How does a small protein grip the exposed edge of a β-strand? At this site on an ASCH domain-containing protein, backbone groups are available for hydrogen bonding, and nonpolar side chains lie among charged and polar ones. A binder has to cover the greasy surface while compensating the polar groups that it takes out of water.

The target sequence is: MIHEMHLYPEPFEKIKSGKKTIEIRLYDEKRQKVKVGDIIVFHKLPDNTETIKVEVLGLSIFKSFRDLFSNFDKSKFGHDRGLSIEKEIQMQRAYYSEEEEKKYGVVGIHIRLLNE

The starting design, a 93-residue minibinder, is: GLKMVLIVVKADKEKADEILKIVKKVLKEADLFGGIVFYLKKKRRVLVRIQPGEDEKISDEEFRKVAEKIVKKLKEKGFEIESFRIYDEKDLR

Folding the sequences together gives this model.
């Protein structure tokens, strides 16, 4: 199955370069449809002129961003080595409220960049 | 205390969703939400990792029973379990 998603430039480029191997999302209804082996096409915001394709290698499902971030090295999310877990969580508040986090839980989508 | 469980299942990636559904159902019954499913392409294995979240309270005894139930359910569905390991805090040193 192929899924269409969007990324801001920084995470987009980090996935493209291999610096980021886990994408962070709410485990909402759309993400609950993502399965190991599926393809995700990421469109680069804001103009959607560039895309990358990834294969889903795994899913890490947790109740909170704190649990997700405490289970993997921050480099896999594309986060700077010196970034505290509190700051990693705070970065998610630009996109996701505490209420949404509690409602849906979170998912780390483990990805492999497809060369073609 | 017990920190995590690793289960390696002899299965192709097409079975990973079925395995995840079993894992999620057993975890939900125990009021747990955490878990990882991962396809190891070169080995043709599905890795399951289970670890209680920081705010999830479960005794070591109950956590072990949850892990054993997952293995039992997977075997009942015909999956072959290659390895099943439970890690204590001491084992991670």
């Amino acid at each position: 199955m192929i899924h269409e998603m969007h990324l801001y430039p920084e995470p987009f480029e980090k996935i493209k370069s291999g610096k980021k191997t886990i994408e962070i999302r709410l485990y909402d209804e759309k993400r609950q449809k993502v399965k190991v082996g599926d393809i995700i096409v990421f469109h680069k915001l804001p103009d959607n002129t560039e895309t990358i394709k990834v294969e889903v290698l795994g899913l890490s499902i947790f109740k909170s961003f704190r649990d997700l971030f405490s289970n993997f090295d921050k480099s896999k999310f594309g986060h700077d080595r010196g970034l505290s877990i509190e700051k990693e969580i705070q970065m998610q508040r630009a996109y996701y409220s505490e209420e949404e986090e509690k409602k849906y839980g979170v998912v780390g989508i483990h990805i492999r960049l497809l060369n073609e | 205390g017990l920190k995590m469980v690793l289960i390696v299942v002899k299965a192709d990636k097409e079975k990973a969703d079925e395995i995840l559904k079993i894992v999620k159902k057993v975890l939900k019954e125990a009021d747990l939400f955490g878990g990882i499913v991962f396809y190891l392409k070169k080995k043709r294995r599905v890795l399951v990792r289970i670890q209680p979240g920081e705010d999830e309270k479960i005794s070591d005894e109950e956590f072990r029973k949850v892990a054993e139930k997952i293995v039992k359910k997977l075997k009942e569905k015909g999956f072959e379990i290659e390895s099943f390991r439970i890690y204590d805090e001491k084992d991670l040193r």

All structures and binding effects described here are computed, and none is measured.

The binder's second strand runs along the target's edge, with Gly35, Val37 and Tyr39 making backbone hydrogen bonds to target Ile61, Leu59 and Leu57, respectively. Its first helix, third strand and loops supply the surrounding contacts. Every substitution is in the binder, and each variant is built on and compared with the current lead, initially the starting design.

Q: Gln51, in a binder loop, hydrogen-bonds to target Asn71. Does Gln51 to Arg do anything to binding at all?

A: Yes, it is predicted to weaken it, and the lead is unchanged. Arg51 only grazes target Asn71. The longer, charged side chain probably fits this spot less comfortably than a neutral amide.

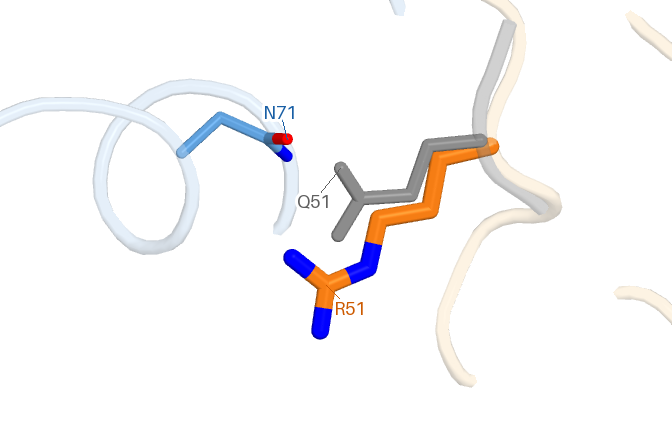
Gln51 to Arg beside target Asn71, with the old side chain gray, the new one orange and target residues blue, as in all close-ups. Throughout, dashed lines are the polar contacts of just the one model drawn; the text goes by what most predictions agree on, which may be fewer bonds.

Q: Lys24, in the binder's first helix, hydrogen-bonds to target Tyr27, and Phe38, on its second strand, lies against target Leu57, Gly58 and His110. Would Lys24 to Tyr with Phe38 to Ser help or hurt the interaction?

A: Hurt, and badly, by prediction, so neither is kept. No reliable bound arrangement emerges, leaving no new contacts to inspect. Serine cannot cover the surface that a phenyl ring does, which is a plausible cause, but the tyrosine may share the blame.

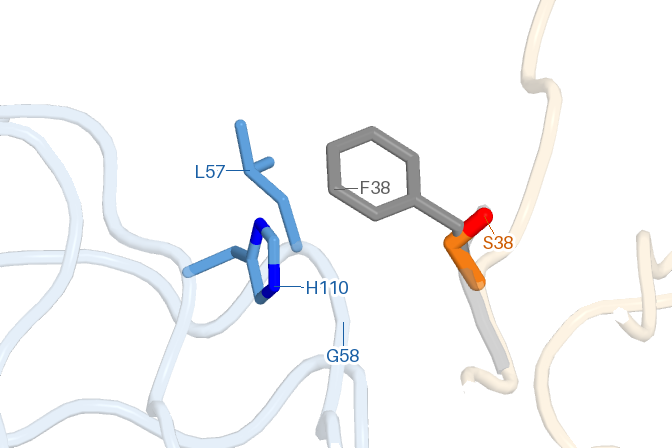
Phe38 to Ser, with target Leu57, Gly58 and His110.

Q: Does Gln51 to Phe, replacing the loop amide that bonds to target Asn71, make this a better or a worse binder?

A: A much worse binder, as modelled, and glutamine stays. The ring rests against target Phe62 and Asn71. Elsewhere, binder Asp17 gains a salt bridge to target Lys35, while binder Lys21 comes close to that same positive charge. A bulky ring may shift the binder at a cost that the added packing cannot repay.

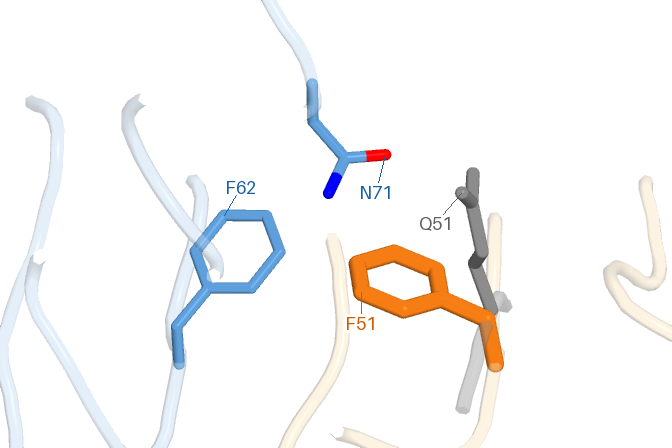
Gln51 to Phe, with target Phe62 and Asn71.

Q: Asp17, in the binder's first helix, sits against target Lys35. How would you describe the impact of Asp17 to Thr on binding?

A: Strongly negative, the prediction says, and it is dropped. Thr17 still touches target Lys35, so the contacts do not explain the loss. One possibility is that aspartate attracts the lysine electrostatically even without a steady salt bridge.

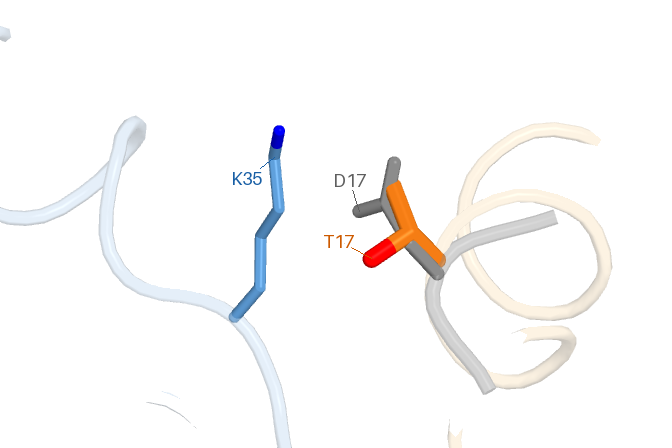
Asp17 to Thr, with target Lys35.

Q: Gln51 to Glu keeps the shape of the loop residue that bonds to target Asn71 but makes it an acid. Would this variant bind less well than the current lead?

A: Yes, it is expected to bind far less well, and the lead stands. Glu51 hardly reaches target Asn71, although binder Tyr39 gains contact with target Val36. A carboxylate is costly to remove from water, and here it apparently finds no partner to compensate.

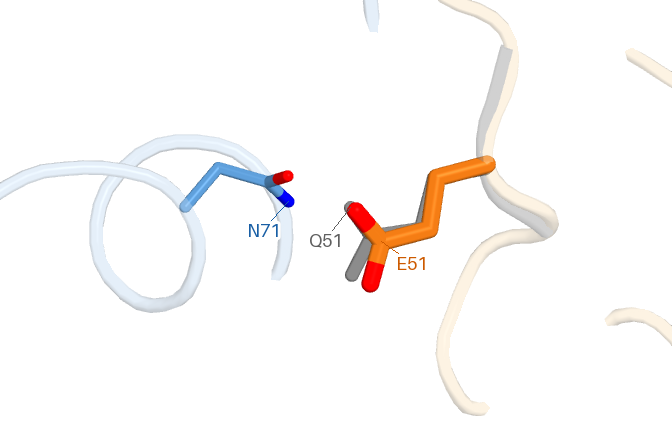
Gln51 to Glu, with target Asn71.

Q: Leu20, in the binder's first helix, presses against target Ile61. Does Leu20 to Met affect binding at all?

A: Yes, computed binding weakens, so leucine is retained. Met20 makes only glancing contact with target Ile61. Both side chains are nonpolar, but branched leucine seems to fill this space better than slender, flexible methionine.

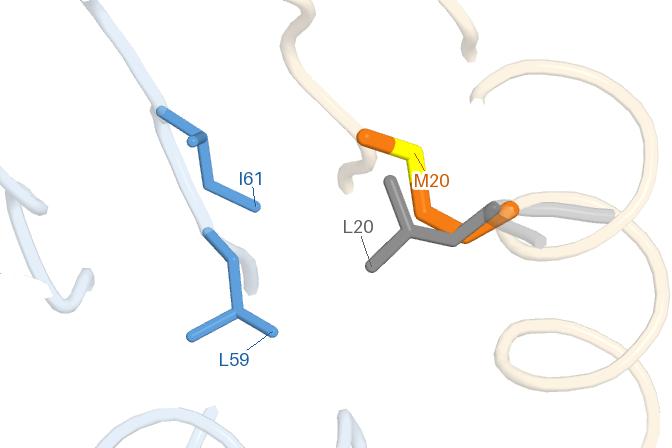
Leu20 to Met, with target Leu59 and Ile61.

Q: The binder's helix residue Asp17 touches target Lys35, and its loop residue Gln51 bonds to target Asn71. Would Asp17 to Leu with Gln51 to Ile help or hurt?

A: Hurt, by a large predicted margin, and both are discarded. Leu17 still meets target Lys35, while Ile51 only brushes target Phe62 and Asn71. Binder Tyr39 picks up target Val36, but the hydrogen bonds from binder Lys24 to target Tyr27 and from binder Arg49 to target Asn71 disappear. Polar interactions seem to be traded for little packing, though the two effects cannot be separated.

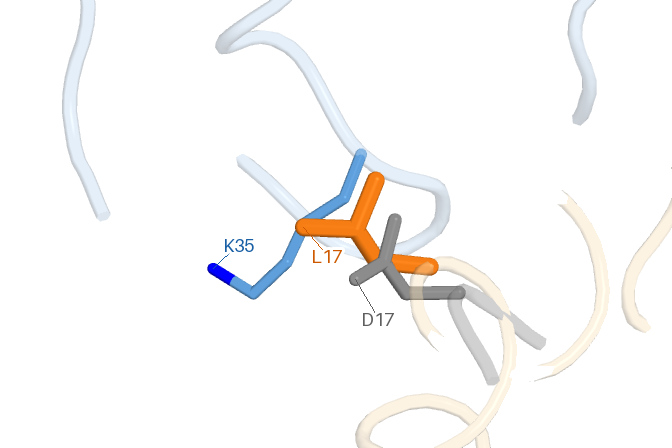
Asp17 to Leu, with target Lys35.

Q: The binder's strand residue Phe38 covers target Leu57, Gly58 and His110, and its loop residue Lys41 lies near the like charge of target Arg112. Could you assess whether Phe38 to Arg with Lys41 to Leu gives a better or a worse binder?

A: A far worse one in the calculation, so the lead holds. Arg38 keeps target Gly58 and His110 but loses Leu57. Leu41 settles against target Arg112, and binder Arg49 bonds to the backbone of target Asn71. Putting a charge on a largely nonpolar patch may outweigh any relief from repulsion, but neither substitution is tested alone.

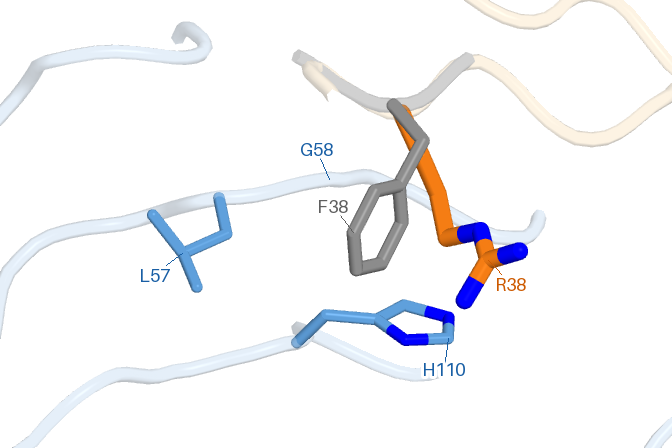
Phe38 to Arg, with target Leu57, Gly58 and His110.

Q: Asp17 to Glu lengthens the helix acid beside target Lys35, and Phe38 to Gln replaces the strand's ring over target Leu57, Gly58 and His110. What is their joint impact on binding?

A: Very negative, according to the model, and neither goes forward. Glu17 stays against target Lys35, but Gln38 retains only target Gly58. Binder Gln51 loses its bond to target Asn71, whose backbone now bonds to binder Arg49, and binder Glu54 is no longer near the charge of target Asp67. Lost nonpolar coverage is a likely contributor, though the glutamate may matter too.

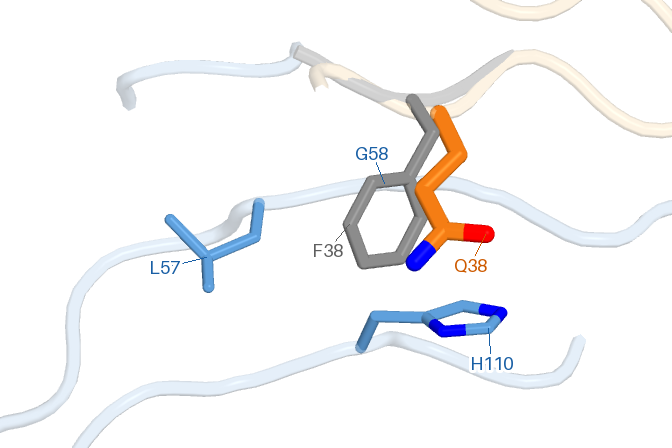
Phe38 to Gln, with target Leu57, Gly58 and His110.

Q: The binder's helix residue Lys24 bonds to target Tyr27, and its loop residue Gly53 just skims target Asp67. Would a variant with Lys24 to Leu and Gly53 to Ser bind less well than the current lead?

A: No, it is predicted to bind about as well, which leaves the lead in place. Leu24 lightly touches target Tyr27 and Ile61, Ser53 hydrogen-bonds to target Asp67, and binder Asp55 forms a salt bridge with target Lys63. The gains may offset the lost bond, or none of these contacts may matter much.

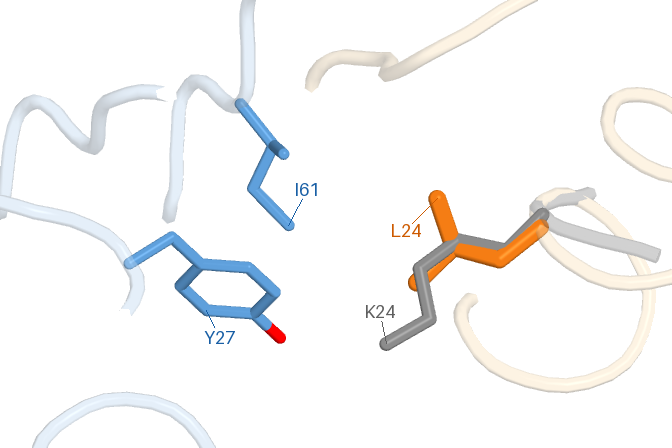
Lys24 to Leu, with target Tyr27 and Ile61.

Q: Arg49, on the binder's third strand, hydrogen-bonds to target Asn71, as binder Lys24 does to target Tyr27. Does Lys24 to Ala with Arg49 to Glu do anything to binding?

A: Yes, it greatly weakens predicted binding and is set aside. The binder cannot be placed on the target with any certainty. Since the previous variant tolerates losing Lys24, suspicion falls on the charge reversal at binder position 49, without proof.

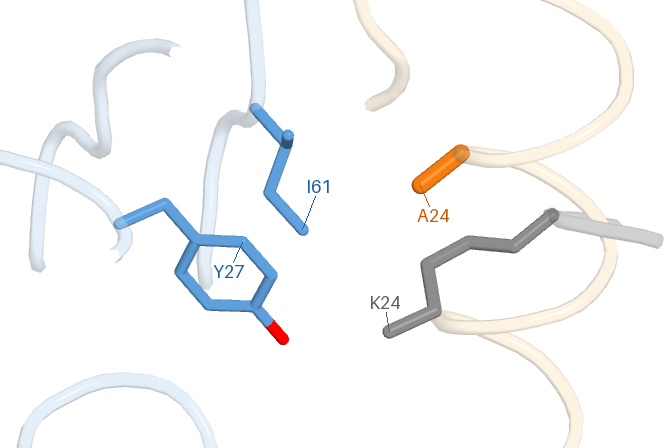
Lys24 to Ala, with target Tyr27 and Ile61.

Q: Lys24 to Phe and Arg49 to Tyr put rings in place of those same partners of target Tyr27 and Asn71. Would they help or hurt the interaction?

A: Hurt, severely in the model, and the lead remains. Phe24 leans on target Ile61, while Tyr49 finds no lasting contact with the target. Arginine's reach and hydrogen-bond donors may be hard to replace, though again two things change together.

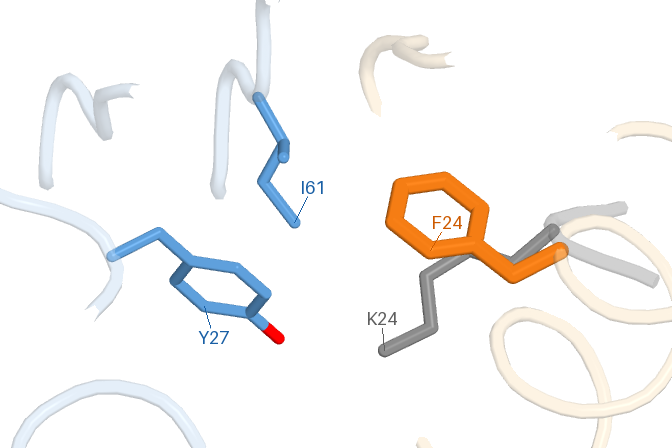
Lys24 to Phe, with target Tyr27 and Ile61.

Q: Gly34, in the loop just before the binder's second strand, has only faint contact with target Ile61. Could you judge whether Gly34 to Asn makes a better or a worse binder?

A: A far better binder, by prediction, and it becomes the current lead. Asn34 lies against target Phe62 and hydrogen-bonds to target Asp67 and the backbone of target Lys63. Binder Val37 and Gln51 also gain packing against target Leu59 and Phe62, respectively. The small amide, both donor and acceptor, probably fills unused space while satisfying the polar groups around it.

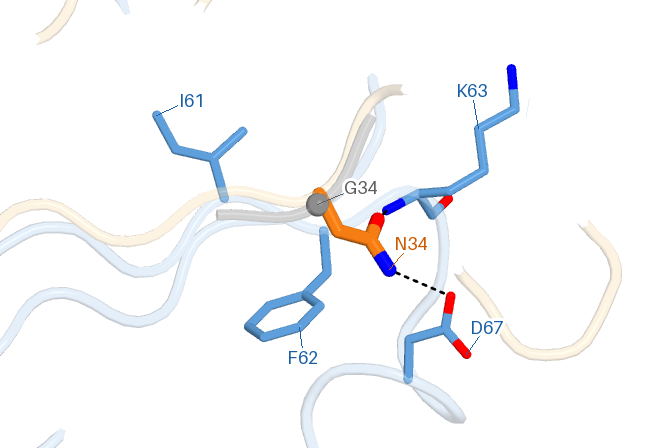
Gly34 to Asn, with target Ile61, Phe62, Lys63 and Asp67.

Q: In this lead, strand residue Tyr39 pairs with the backbone of target Leu57, and loop residue Gln51 touches target Phe62 and bonds to target Asn71. How would you describe the impact of Tyr39 to Phe with Gln51 to Phe?

A: Heavily negative, as computed, so neither is adopted. Phe39 scarcely meets target Leu57, and Phe51 keeps target Phe62 without the hydrogen bond. Packing is also lost between binder Val37 and target Leu59, and between binder Glu54 and target Arg66. Phe51 alone fares poorly in the starting design, so the missing tyrosine hydroxyl need not be the cause.

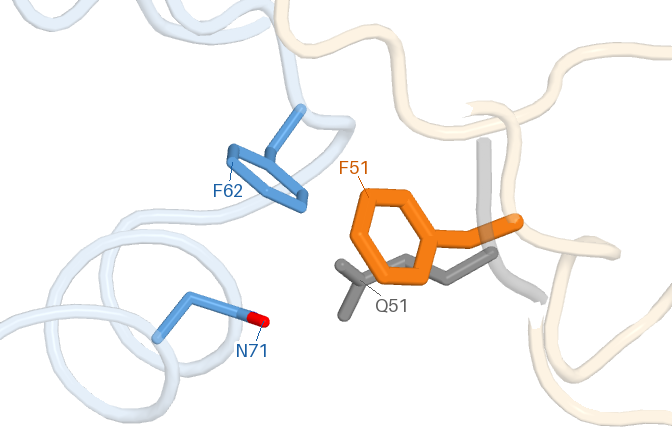
Gln51 to Phe, with target Phe62 and Asn71.

Q: Binder Phe38 still spans target Leu57, Gly58 and His110. Would the Phe38 to Ile variant bind less well than the current lead?

A: Yes, less well in the prediction, and it is not kept. Ile38 reaches target Gly58 and His110 but not Leu57, and binder Val37 loses its packing against target Leu59. Being nonpolar is apparently not enough if the side chain is too short to span the patch.

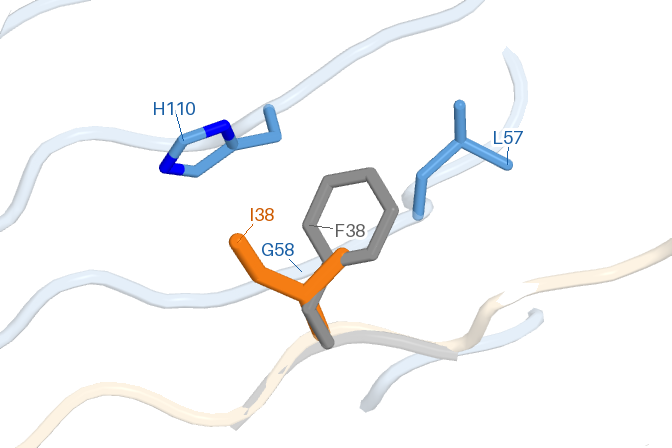
Phe38 to Ile, with target Leu57, Gly58 and His110.

Q: Does Phe38 to Met, at the same strand position over the same target patch, change binding at all?

A: Not really, it is computed to be neutral, and phenylalanine stays. Met38 preserves contact with target Leu57, Gly58 and His110. This suggests that the position needs nonpolar reach more than aromaticity.

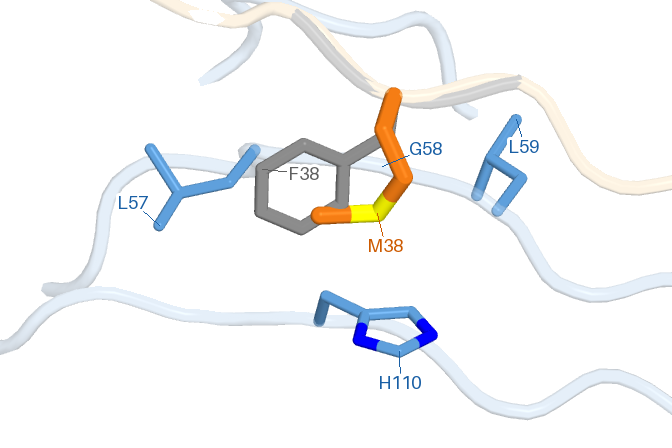
Phe38 to Met, with target Leu57, Gly58, Leu59 and His110.

Q: The binder's strand residue Gly35 pairs with the backbone of target Ile61, and its loop residue Lys41 sits near positively charged target Arg112. Would Gly35 to Val with Lys41 to Arg help or hurt?

A: Help, the model predicts, and both join Asn34 in the current lead. Val35 keeps the backbone bond and adds packing against target Ile61. Arg41 lies along target Leu57 and Arg112, although the like charges remain close. Valine suits a strand and arginine offers a broad, flat surface, so either or both could account for the gain.

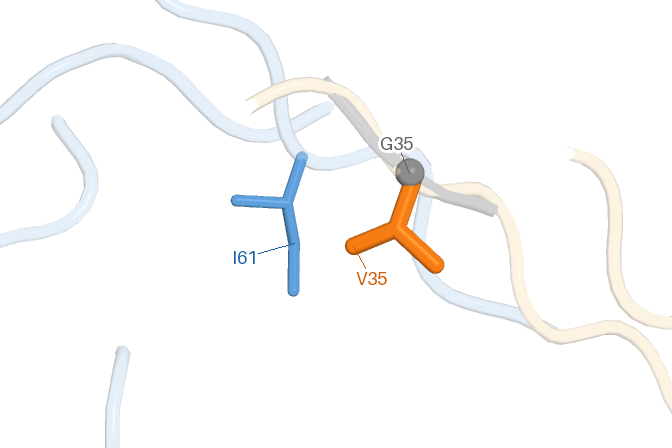
Gly35 to Val, with target Ile61.

Q: The binder's loop residue Gln51 touches target Phe62 and bonds to target Asn71. Does Gln51 to Pro turn this into a better or a worse binder?

A: Neither; predicted binding stays comparable, and glutamine is kept. Pro51 nestles against target Phe62 and Asn71, and binder Glu56 meets target Lys63 while nearing the like charge of target Asp67. Binder Phe33 and Phe38 lose contact with target Gly105 and Gly58, respectively, and binder Arg49 loses its bond to target Asn71. Compact, uncharged packing can evidently stand in for these hydrogen bonds, at least in this lead.

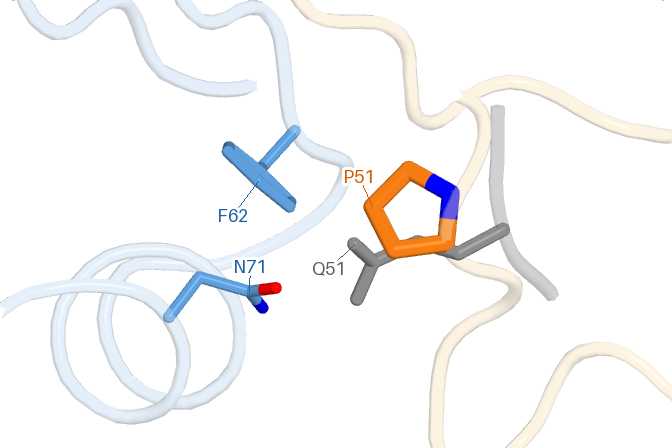
Gln51 to Pro, with target Phe62 and Asn71.

Q: The binder's helix residue Lys24 hydrogen-bonds to target Tyr27. Would the Lys24 to Arg variant bind less well than the current lead?

A: No, it is expected to bind about as well, and lysine remains. Arg24 rests against target Tyr27 without the hydrogen bond, which suggests that this bond is replaceable.

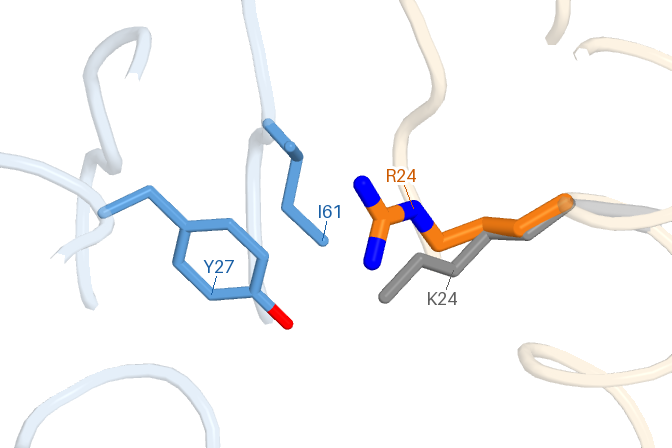
Lys24 to Arg, with target Tyr27 and Ile61.

The best design overall carries Gly34 to Asn, Gly35 to Val and Lys41 to Arg, and is predicted to bind far better than the start, with a confidently modelled interface.

Its sequence is: GLKMVLIVVKADKEKADEILKIVKKVLKEADLFNVIVFYLRKKRRVLVRIQPGEDEKISDEEFRKVAEKIVKKLKEKGFEIESFRIYDEKDLR

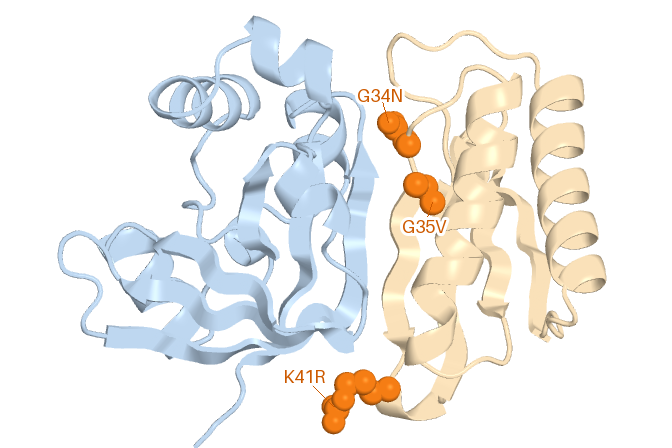
The whole final complex, with the target pale blue, the binder pale orange and the side chains that differ from the start as orange spheres.

For this target, the predictions favor a binder strand whose positions 35, 37 and 39 pair with the backbone of target Ile61, Leu59 and Leu57. The clearest gain comes from asparagine at binder position 34, reaching target Phe62, Lys63 and Asp67, while Val35 and Arg41 are favored as a pair. Nonpolar cover comes from binder Phe33, Ile36 and Val37, from leucine rather than methionine at 20, and from a long nonpolar side chain, phenylalanine or methionine, at 38.

Around this core, the predictions support keeping binder Asp17, glutamine or proline at 51 and, less certainly, Arg49, whereas position 24 accepts lysine or arginine. They argue against charge or an aromatic ring at 51, threonine at 17 and isoleucine at 38, and, on the evidence of paired substitutions only, against polar or charged side chains at 38.